The target was 2-hydroxy-6-oxo-6-(2'-aminophenyl)hexa-2,4-dienoic acid hydrolase from Actinomycetes.

Target sequence: MSAIKRDQINVGGLVTNFLSAGSPSAHPLVLLHDGAWGGSAEASWINVIPTLAERYRVIAPDLYGYGASSKMVQLDVAPYEFRLRQVAALLDALNLEDHPAHLVGNSFGGAMALRAATLPWFSWRVSTAVSISGTGGPYRTKEGLAALSHFDGSHADMLRVVRLLTGHFPAIDDHVEVRLRDACNPGHYRAVAAAGLATPFEGAPKRYDDYPRSLRTVRTPLALVSGRQDDLVEPDWAHRIAEHAPSCKVYGIDARHSPNISDPETTAALLLTILGELESGAATQDHTAPGTNR

Starting minibinder sequence: DELEEYLKFIIELFNDKDDDFIIFRIKSKEYAQQLFQRVSNPEGKYFIYYLKIVNFLLENDSDFKKLFSKEELKIIRKIIKKYL

Modelled complex:
Amino acid sequence: MSAIKRDQINVGGLVTNFLSAGSPSAHPLVLLHDGAWGGSAEASWINVIPTLAERYRVIAPDLYGYGASSKMVQLDVAPYEFRLRQVAALLDALNLEDHPAHLVGNSFGGAMALRAATLPWFSWRVSTAVSISGTGGPYRTKEGLAALSHFDGSHADMLRVVRLLTGHFPAIDDHVEVRLRDACNPGHYRAVAAAGLATPFEGAPKRYDDYPRSLRTVRTPLALVSGRQDDLVEPDWAHRIAEHAPSCKVYGIDARHSPNISDPETTAALLLTILGELESGAATQDHTAPGTNR
Amino acid sequence: DELEEYLKFIIELFNDKDDDFIIFRIKSKEYAQQLFQRVSNPEGKYFIYYLKIVNFLLENDSDFKKLFSKEELKIIRKIIKKYL
Repeated sequence: MSAIKRDQINVGGLVTNFLSAGSPSAHPLVLLHDGAWGGSAEASWINVIPTLAERYRVIAPDLYGYGASSKMVQLDVAPYEFRLRQVAALLDALNLEDHPAHLVGNSFGGAMALRAATLPWFSWRVSTAVSISGTGGPYRTKEGLAALSHFDGSHADMLRVVRLLTGHFPAIDDHVEVRLRDACNPGHYRAVAAAGLATPFEGAPKRYDDYPRSLRTVRTPLALVSGRQDDLVEPDWAHRIAEHAPSCKVYGIDARHSPNISDPETTAALLLTILGELESGAATQDHTAPGTNR
Repeated sequence: DELEEYLKFIIELFNDKDDDFIIFRIKSKEYAQQLFQRVSNPEGKYFIYYLKIVNFLLENDSDFKKLFSKEELKIIRKIIKKYL
């Protein structure tokens, strides 16, 4: 078991902090965290990484605006786009431009993974994409969007935010402390709040967005993981996304929005199963995760 | 007014001394022309907000000025001097 390493790169004056583990010669696997207050690679993936690193070269960046990465928001492109350019720059800095990676993300990170497969300037880097509770944009509940739109900086409010993502779980207080620390990083609040105000100008250039219909031409193997108790997305979101991508596989897990946080052992085992099936090119089948033993 | 609050929020970010924060980046000439049109209209509802944003970007992002012609920059700087 390789130790988890913490490192940074600087590209164009912008810092990307990231965790890494596993053999440098193993297939690359990028882990993309959620976009909620105080999110980071550590908050989302620290308890998942050791299991995945047994098989993959795991790379888990802090996205721009989060953790120890630069608190940057680019207002003339979509939030997932400038963060995918961040991921591309990270992969290039690690000499991985010729090594397509698995992308696995939760929530906003799942949206990044799915959309990466639809973008010609990025999709060649993606060997498979897995989204845990990330729709790519549509099918988010109004109540969930409203509840996650604000954060007052207090411990109690961070607990509220975390409960929306996970419900209760034994290590919830430790998780709240990690997120609260990262939410207090200079610039974090402003970077997250700015990203929530999508368009600064009424005449901003519109990027054509055919998503989720754009999934129809995706040949990258895709998988969706749906938490059966997730209140932040519509109940059928995964099947509705999969209607646009017939080869897309849909999995269930007995958890809320972020099982990678609340149920890390079950989630890691499920991800190994999913990635193994996607690598083999197995036909799409209805598949219930072993984590239903919860 | 969601747009007005967003523009105010961006301007408040410019008053923060957090050197790691890059709040506003515009790379598109199309967006730059949208800003030019708005700062060229002093009667526009959001004129003063856009002017403050343009002024900050001209002082703090060396690539931003490259999105304008020399003549456009002269016009913008004259407007900045008059209203700020």

Nothing was measured in the laboratory; all structures and effects on binding are computed predictions.

The first variant, Y31K with Y50N, was a poorer predicted binder than the starting design, which remained the parent. In the binder's second helix, Tyr31 had rested against target Asp76, while Tyr50 in the third helix had lain against target Phe201 and hydrogen-bonded to Glu202 and the Pro200 backbone. The variant could not be placed reliably on the target. Losing aromatic contacts with two target loops was a plausible cause, although the mutations' effects could not be separated.

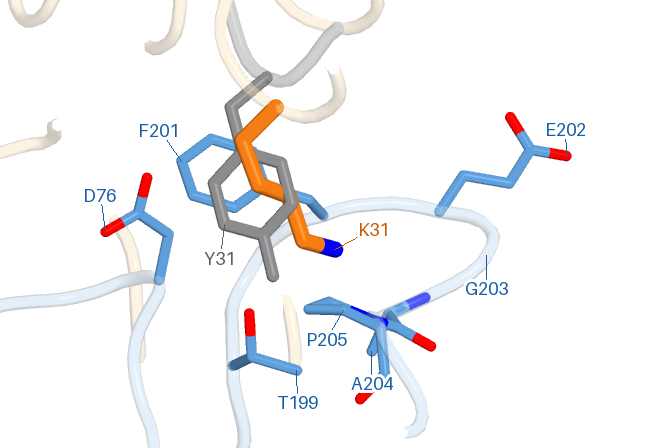
Y31K near target Asp76 and Phe201, with the old side chain in gray, the new one in orange and target residues in blue. Throughout, dashed lines are the polar contacts of just the one model drawn; the text goes by what most predictions agree on, which may be fewer bonds.

The pair Y6V and I22V came out ahead in the prediction and became the parent. In the binder's first helix, Val6 kept the tyrosine's contact with target Pro200 but gave up Leu197. In a binder loop, Ile22 had only grazed target Lys71, whereas Val22 settled against Lys71, Val73 and Gly187. Binder Asp20 also gained a salt bridge to target Arg190, though some contacts elsewhere lapsed. The shorter branched side chain may have let the loop sit closer, but neither mutation was tested alone.

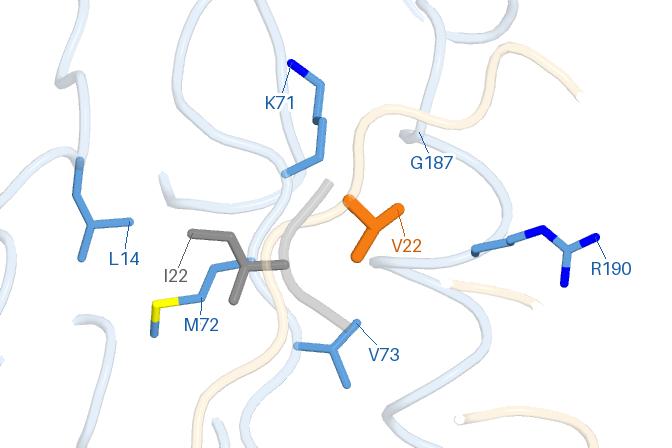
I22V among target Lys71, Val73, Gly187 and Arg190.

Combining L3A and L7S was predicted to destabilize the complex, and the parent was retained. Both leucines lay in the binder's first helix, with Leu3 against target Pro200 and Leu7 just reaching it. No dependable binding arrangement emerged for the variant. A proline ring offers a nonpolar surface, which the short alanine and polar serine presumably covered less well.

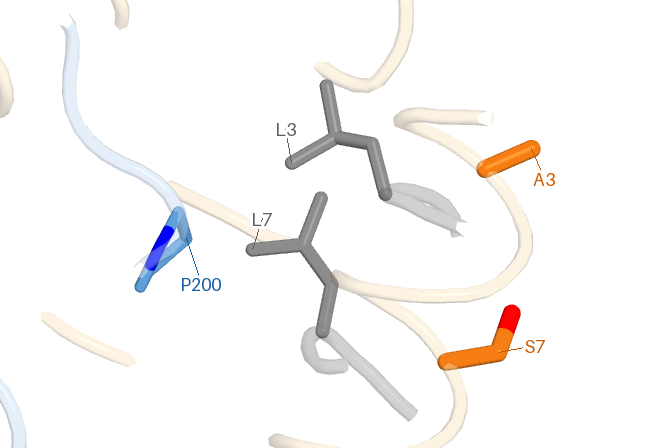
L3A and L7S near target Pro200, with the variant superimposed on the parent's pose.

With L3E and F9I, the design was expected to be a weaker binder and was set aside. The parent's first helix had met target Pro200 through Leu3, and target Arg190, Ala194 and Leu197 through Phe9. The variant's placement was uncertain, but a charge beside the proline, the loss of a broad ring along the target helix, or both could have accounted for the decline.

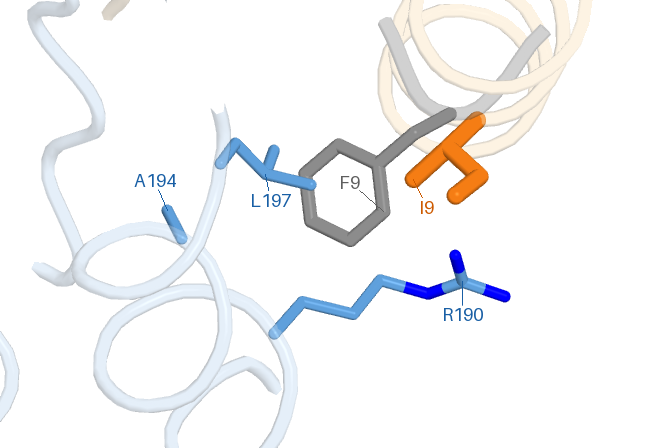
F9I beside target Arg190, Ala194 and Leu197, with the variant overlaid on the parent's pose.

The variant carrying I10L and R25K was predicted to bind far more tightly, and both mutations were carried forward. Leu10, in the binder's first helix, kept isoleucine's contacts with target Leu75 and Pro200 and added Leu197. On the binder strand, Arg25 had formed a backbone hydrogen bond with target Val73; Lys25 paired with the backbones of both Val73 and Leu75 and lay against Met72 and Gln74. Together, these conservative changes appeared to improve the nonpolar fit and extend the pairing of the two strands.

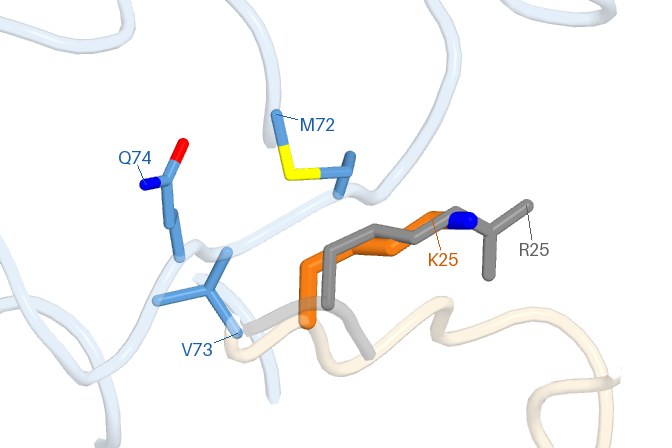
R25K alongside target Met72, Val73 and Gln74.

D20G alone gave a much poorer predicted binder and was rejected. In the model of this parent, loop residue Asp20 only brushed target Arg190, and the glycine barely reached target Pro186. The binder strand gained contacts with target Leu14, but the first helix lost some with target Ala193, Leu197 and Pro200. So marginal a direct contact hardly explained the penalty; glycine may instead have loosened the loop and shifted the binder.

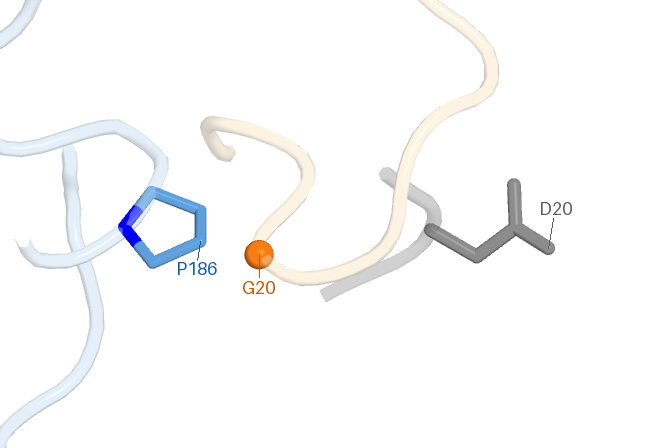
D20G near target Pro186, with the parent binder superimposed on the new pose.

Y50R fell far behind the parent in the prediction and was not kept. From the binder's third helix, Tyr50 had hydrogen-bonded to the backbone of target Glu202, and with arginine the complex could not be modelled with confidence. Since arginine also donates hydrogen bonds, the result suggested that the shape of the ring and the placement of its hydroxyl mattered, in keeping with the earlier variant containing Y50N.

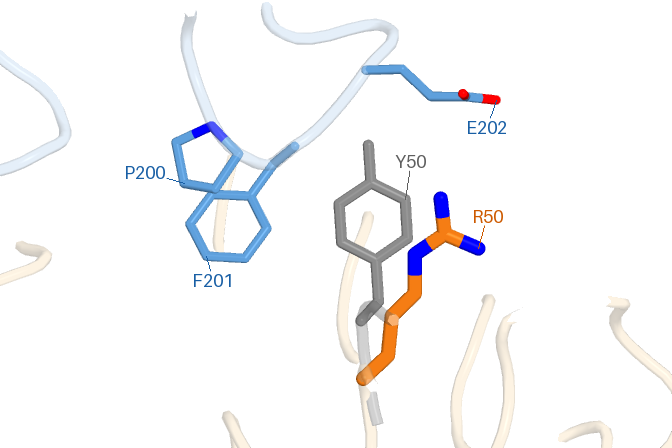
Y50R beside target Pro200, Phe201 and Glu202.

Together, F14M and Q34A were predicted to stabilize the complex, giving a new parent. Met14 in the binder's first helix retained a backbone hydrogen bond to target Arg190. In the second helix, Gln34 had leaned on target Phe201, whereas Ala34 only skimmed Gly203 and Ala204. Meanwhile binder Glu30, Tyr31 and Tyr50 gained contacts with target Pro205, Ala204 and Phe201, respectively. A smaller residue may have made room for this target loop, although the methionine could also have contributed.

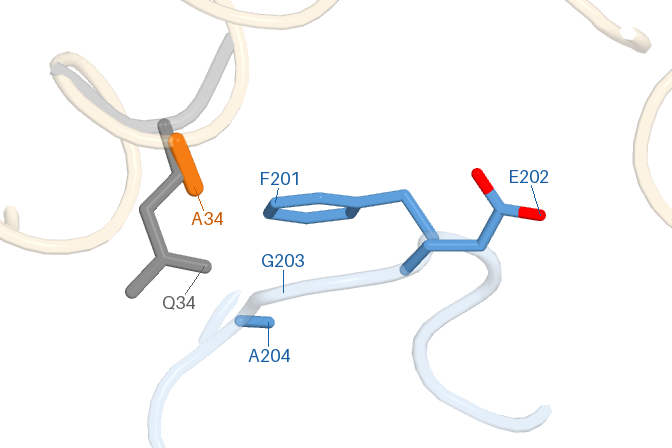
Q34A next to target Phe201, Glu202, Gly203 and Ala204.

The L7P variant was predicted to bind much more weakly, leaving the parent in place. Binder Leu7 had made only glancing contact with target Pro200, yet no reliable complex was obtained after its replacement. Proline lacks the amide hydrogen needed for helical hydrogen bonding, so it probably distorted the first helix and displaced neighbouring interface residues.

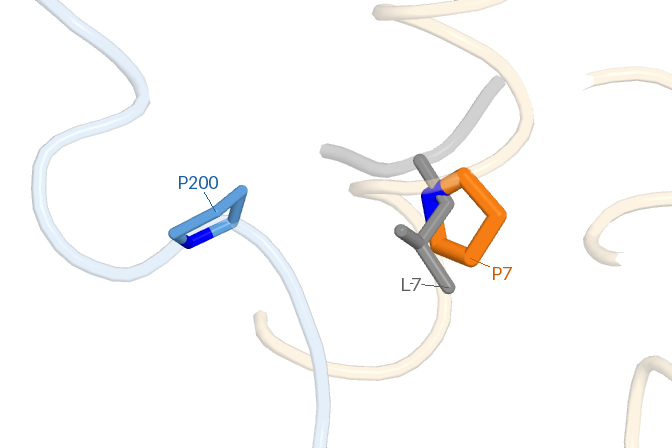
L7P near target Pro200.

L13G with Y50D produced a far poorer predicted binder, which was discarded. Leu13 in the binder's first helix had covered target Arg190, Ala193 and Ala194 and made a backbone hydrogen bond to Arg190; glycine scarcely reached that arginine. Binder Asp50 held no consistent contact, whereas the tyrosine had engaged target Phe201 and Glu202. Two separate anchors thus seemed to have been removed at once, with the share of each unknown.

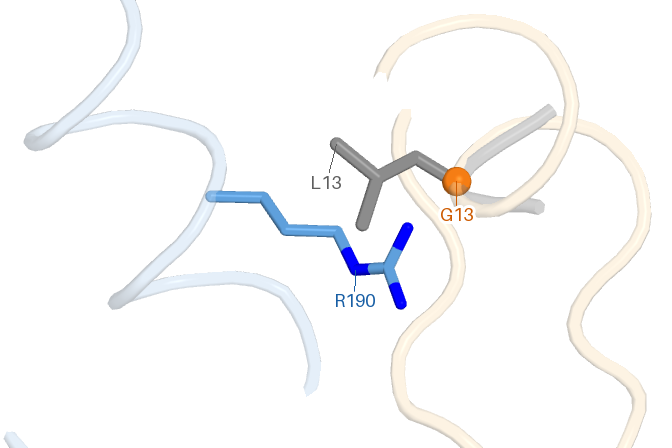
L13G beside target Arg190, with the parent binder overlaid on the new pose.

The single mutation V22S came out behind in the prediction, so valine stayed. In the binder loop, Val22 had nestled against target Gly187, Arg190 and Ala191. Serine hydrogen-bonded to Arg190 and remained against it but lost the other two contacts. The added polar bond apparently did not repay the loss of a nonpolar fit against these small residues.

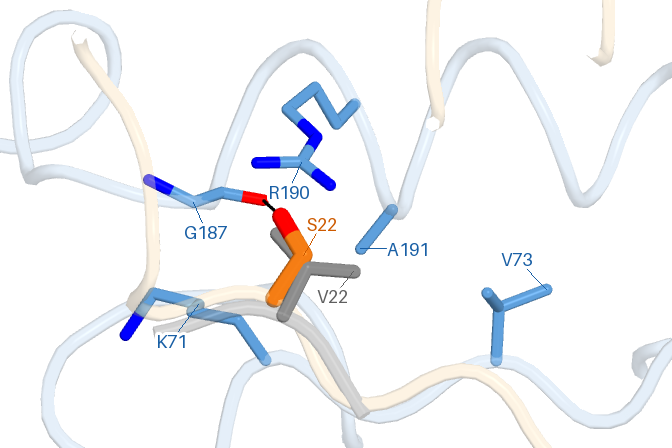
V22S among target Gly187, Arg190 and Ala191.

V6K yielded a better predicted binder and was adopted into the parent. Lys6 in the binder's first helix contacted target Leu197 and Pro200, just as valine had, so the contacts did not explain the gain. Possibly the lysine's methylene chain covered this nonpolar patch while its charged tip stayed in water.

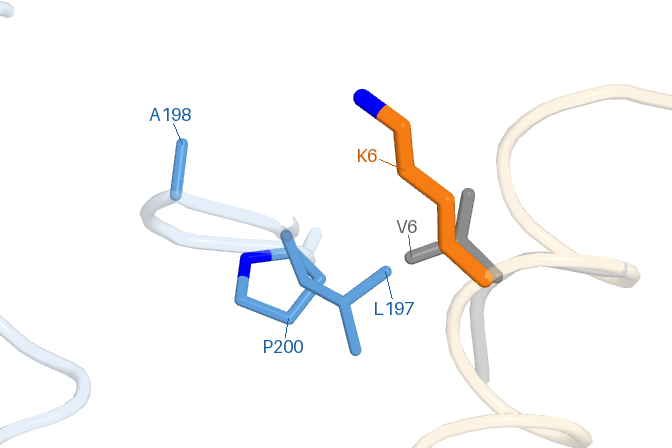
V6K beside target Leu197, Ala198 and Pro200.

Introducing M14W and A34E was predicted to destabilize the complex severely, and neither was retained. Binder Met14 and Ala34 had been at the fringe of the interface; Trp14 now pressed on target Leu75 and Glu34 on target Phe201. However, binder Lys6, Leu10 and Val22 lost contact with target Pro200, Leu75 and Ala191, respectively. The larger side chains may have gained their contacts by pushing established ones apart.

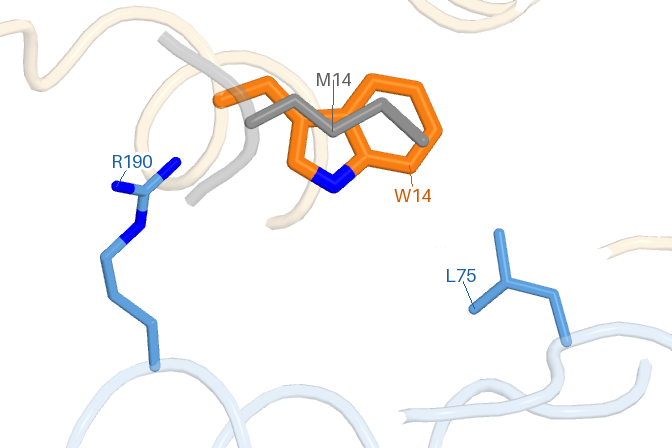
M14W near target Leu75 and Arg190.

The combination of D20W and I23M was expected to be a weaker binder than the parent and was dropped. Binder Asp20 formed a salt bridge with target Arg190 in this parent, whereas tryptophan merely grazed the arginine. On the binder strand, Met23 preserved the backbone hydrogen bonds to target Lys71 and Val73 and the contact with Met72, and also reached Leu14, while binder Lys25 lost target Gln74. The missing charge pair was a likely, though not isolated, cause.

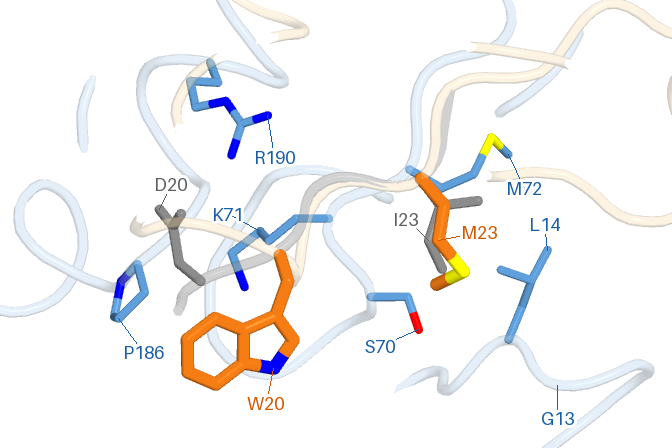
I23M and D20W with target Leu14, Lys71, Met72, Pro186 and Arg190.

Pairing K6L with D20W put the variant far behind in the prediction, and the parent stood. Binder Trp20 had no stable partner to replace the salt bridge to target Arg190. Binder Leu6 only brushed target Leu197, where lysine had lain against both Leu197 and Pro200. Greater hydrophobicity evidently did not ensure a closer fit, even opposite a nonpolar patch.

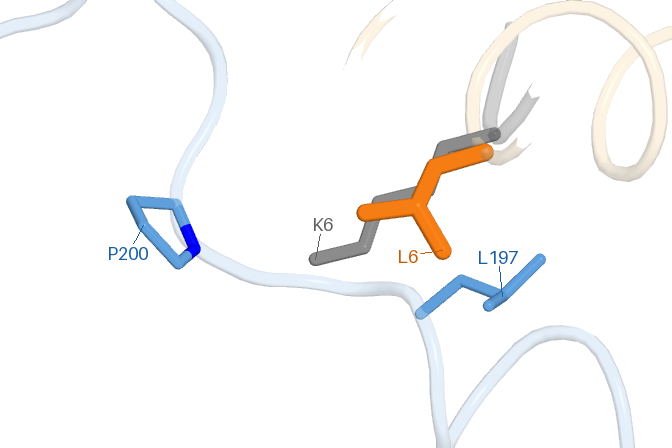
K6L beside target Leu197 and Pro200.

A variant bearing D16E and F24D was predicted to bind far more weakly and was not carried forward. Asp16 in the binder loop had rested against target Arg190, and Phe24 on the binder strand against target Val73 and Leu75. The variant had no trustworthy placement. Setting a carboxylate against two nonpolar residues seemed the more disruptive change, although lengthening the loop's acidic side chain might have added to the cost.

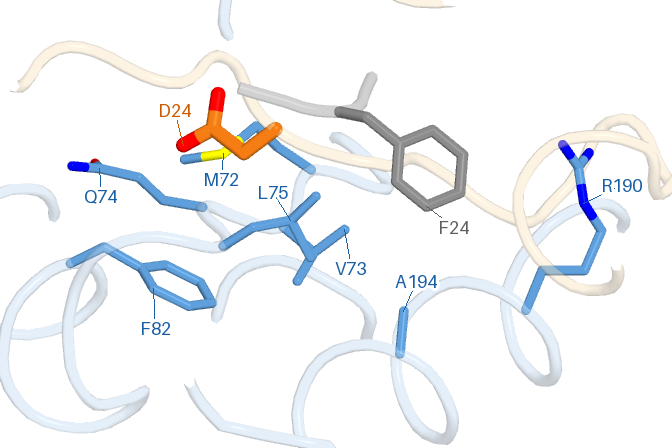
F24D near target Val73, Leu75 and Phe82, with the variant superimposed on the parent's pose.

V22F with I23M made a much poorer predicted binder, and the parent was kept. Binder Phe22 retained valine's contacts with target Gly187, Arg190 and Ala191 and added Lys71 and Val73, while binder Met23 again kept its strand pairing and reached target Leu14. Yet binder Lys6 lost target Pro200, and binder Phe24 lost target Val73. The ring may have been too bulky for its site, although I23M, never tested alone, could have shared the blame.

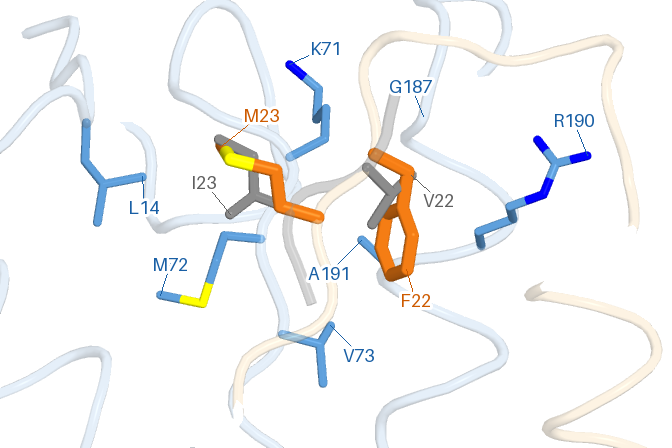
V22F and I23M among target Leu14, Lys71, Val73, Gly187 and Arg190.

The best design overall was therefore the parent established by V6K. It differed from the start by Y6K, I10L, F14M, I22V, R25K and Q34A, and was predicted to bind far more tightly, through a confidently modelled interface.

Final sequence: DELEEKLKFLIELMNDKDDDFVIFKIKSKEYAQALFQRVSNPEGKYFIYYLKIVNFLLENDSDFKKLFSKEELKIIRKIIKKYL

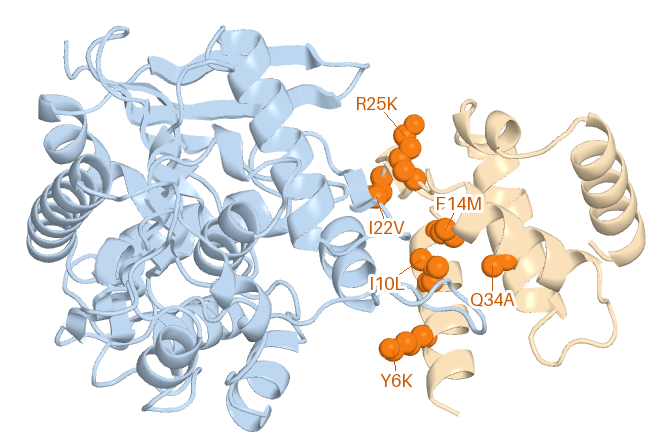
The final complex, with the target in pale blue, the binder in pale orange and side chains that differ from the start as orange spheres.

For this target, the predictions favored a binder strand that paired through Ile23 and Lys25 with the backbone of target Lys71, Val73 and Leu75, with binder Phe24 covering the latter two and the following loop hydrogen-bonding to target Asp76. They also favored a nonpolar face on the binder's first helix, with Phe9, Leu10 and Leu13 along the target helix around Ala193 and Leu197, leucines retained at positions 3 and 7, and lysine at position 6 reaching target Pro200. Around target Arg190, the preferred binder residues were an aspartate at position 20, able to form a salt bridge, and a compact nonpolar valine at position 22. The target loop containing Phe201 and Glu202 was best served by binder Tyr31, Arg38 and Tyr50, with a small residue at position 34.

The predictions disfavored proline in the first helix, glycine at position 20, serine at position 22 and replacement of Tyr50. They also went against combinations that put acidic residues at nonpolar contacts or large rings at positions 14, 20 or 22, even when those rings made new contacts of their own.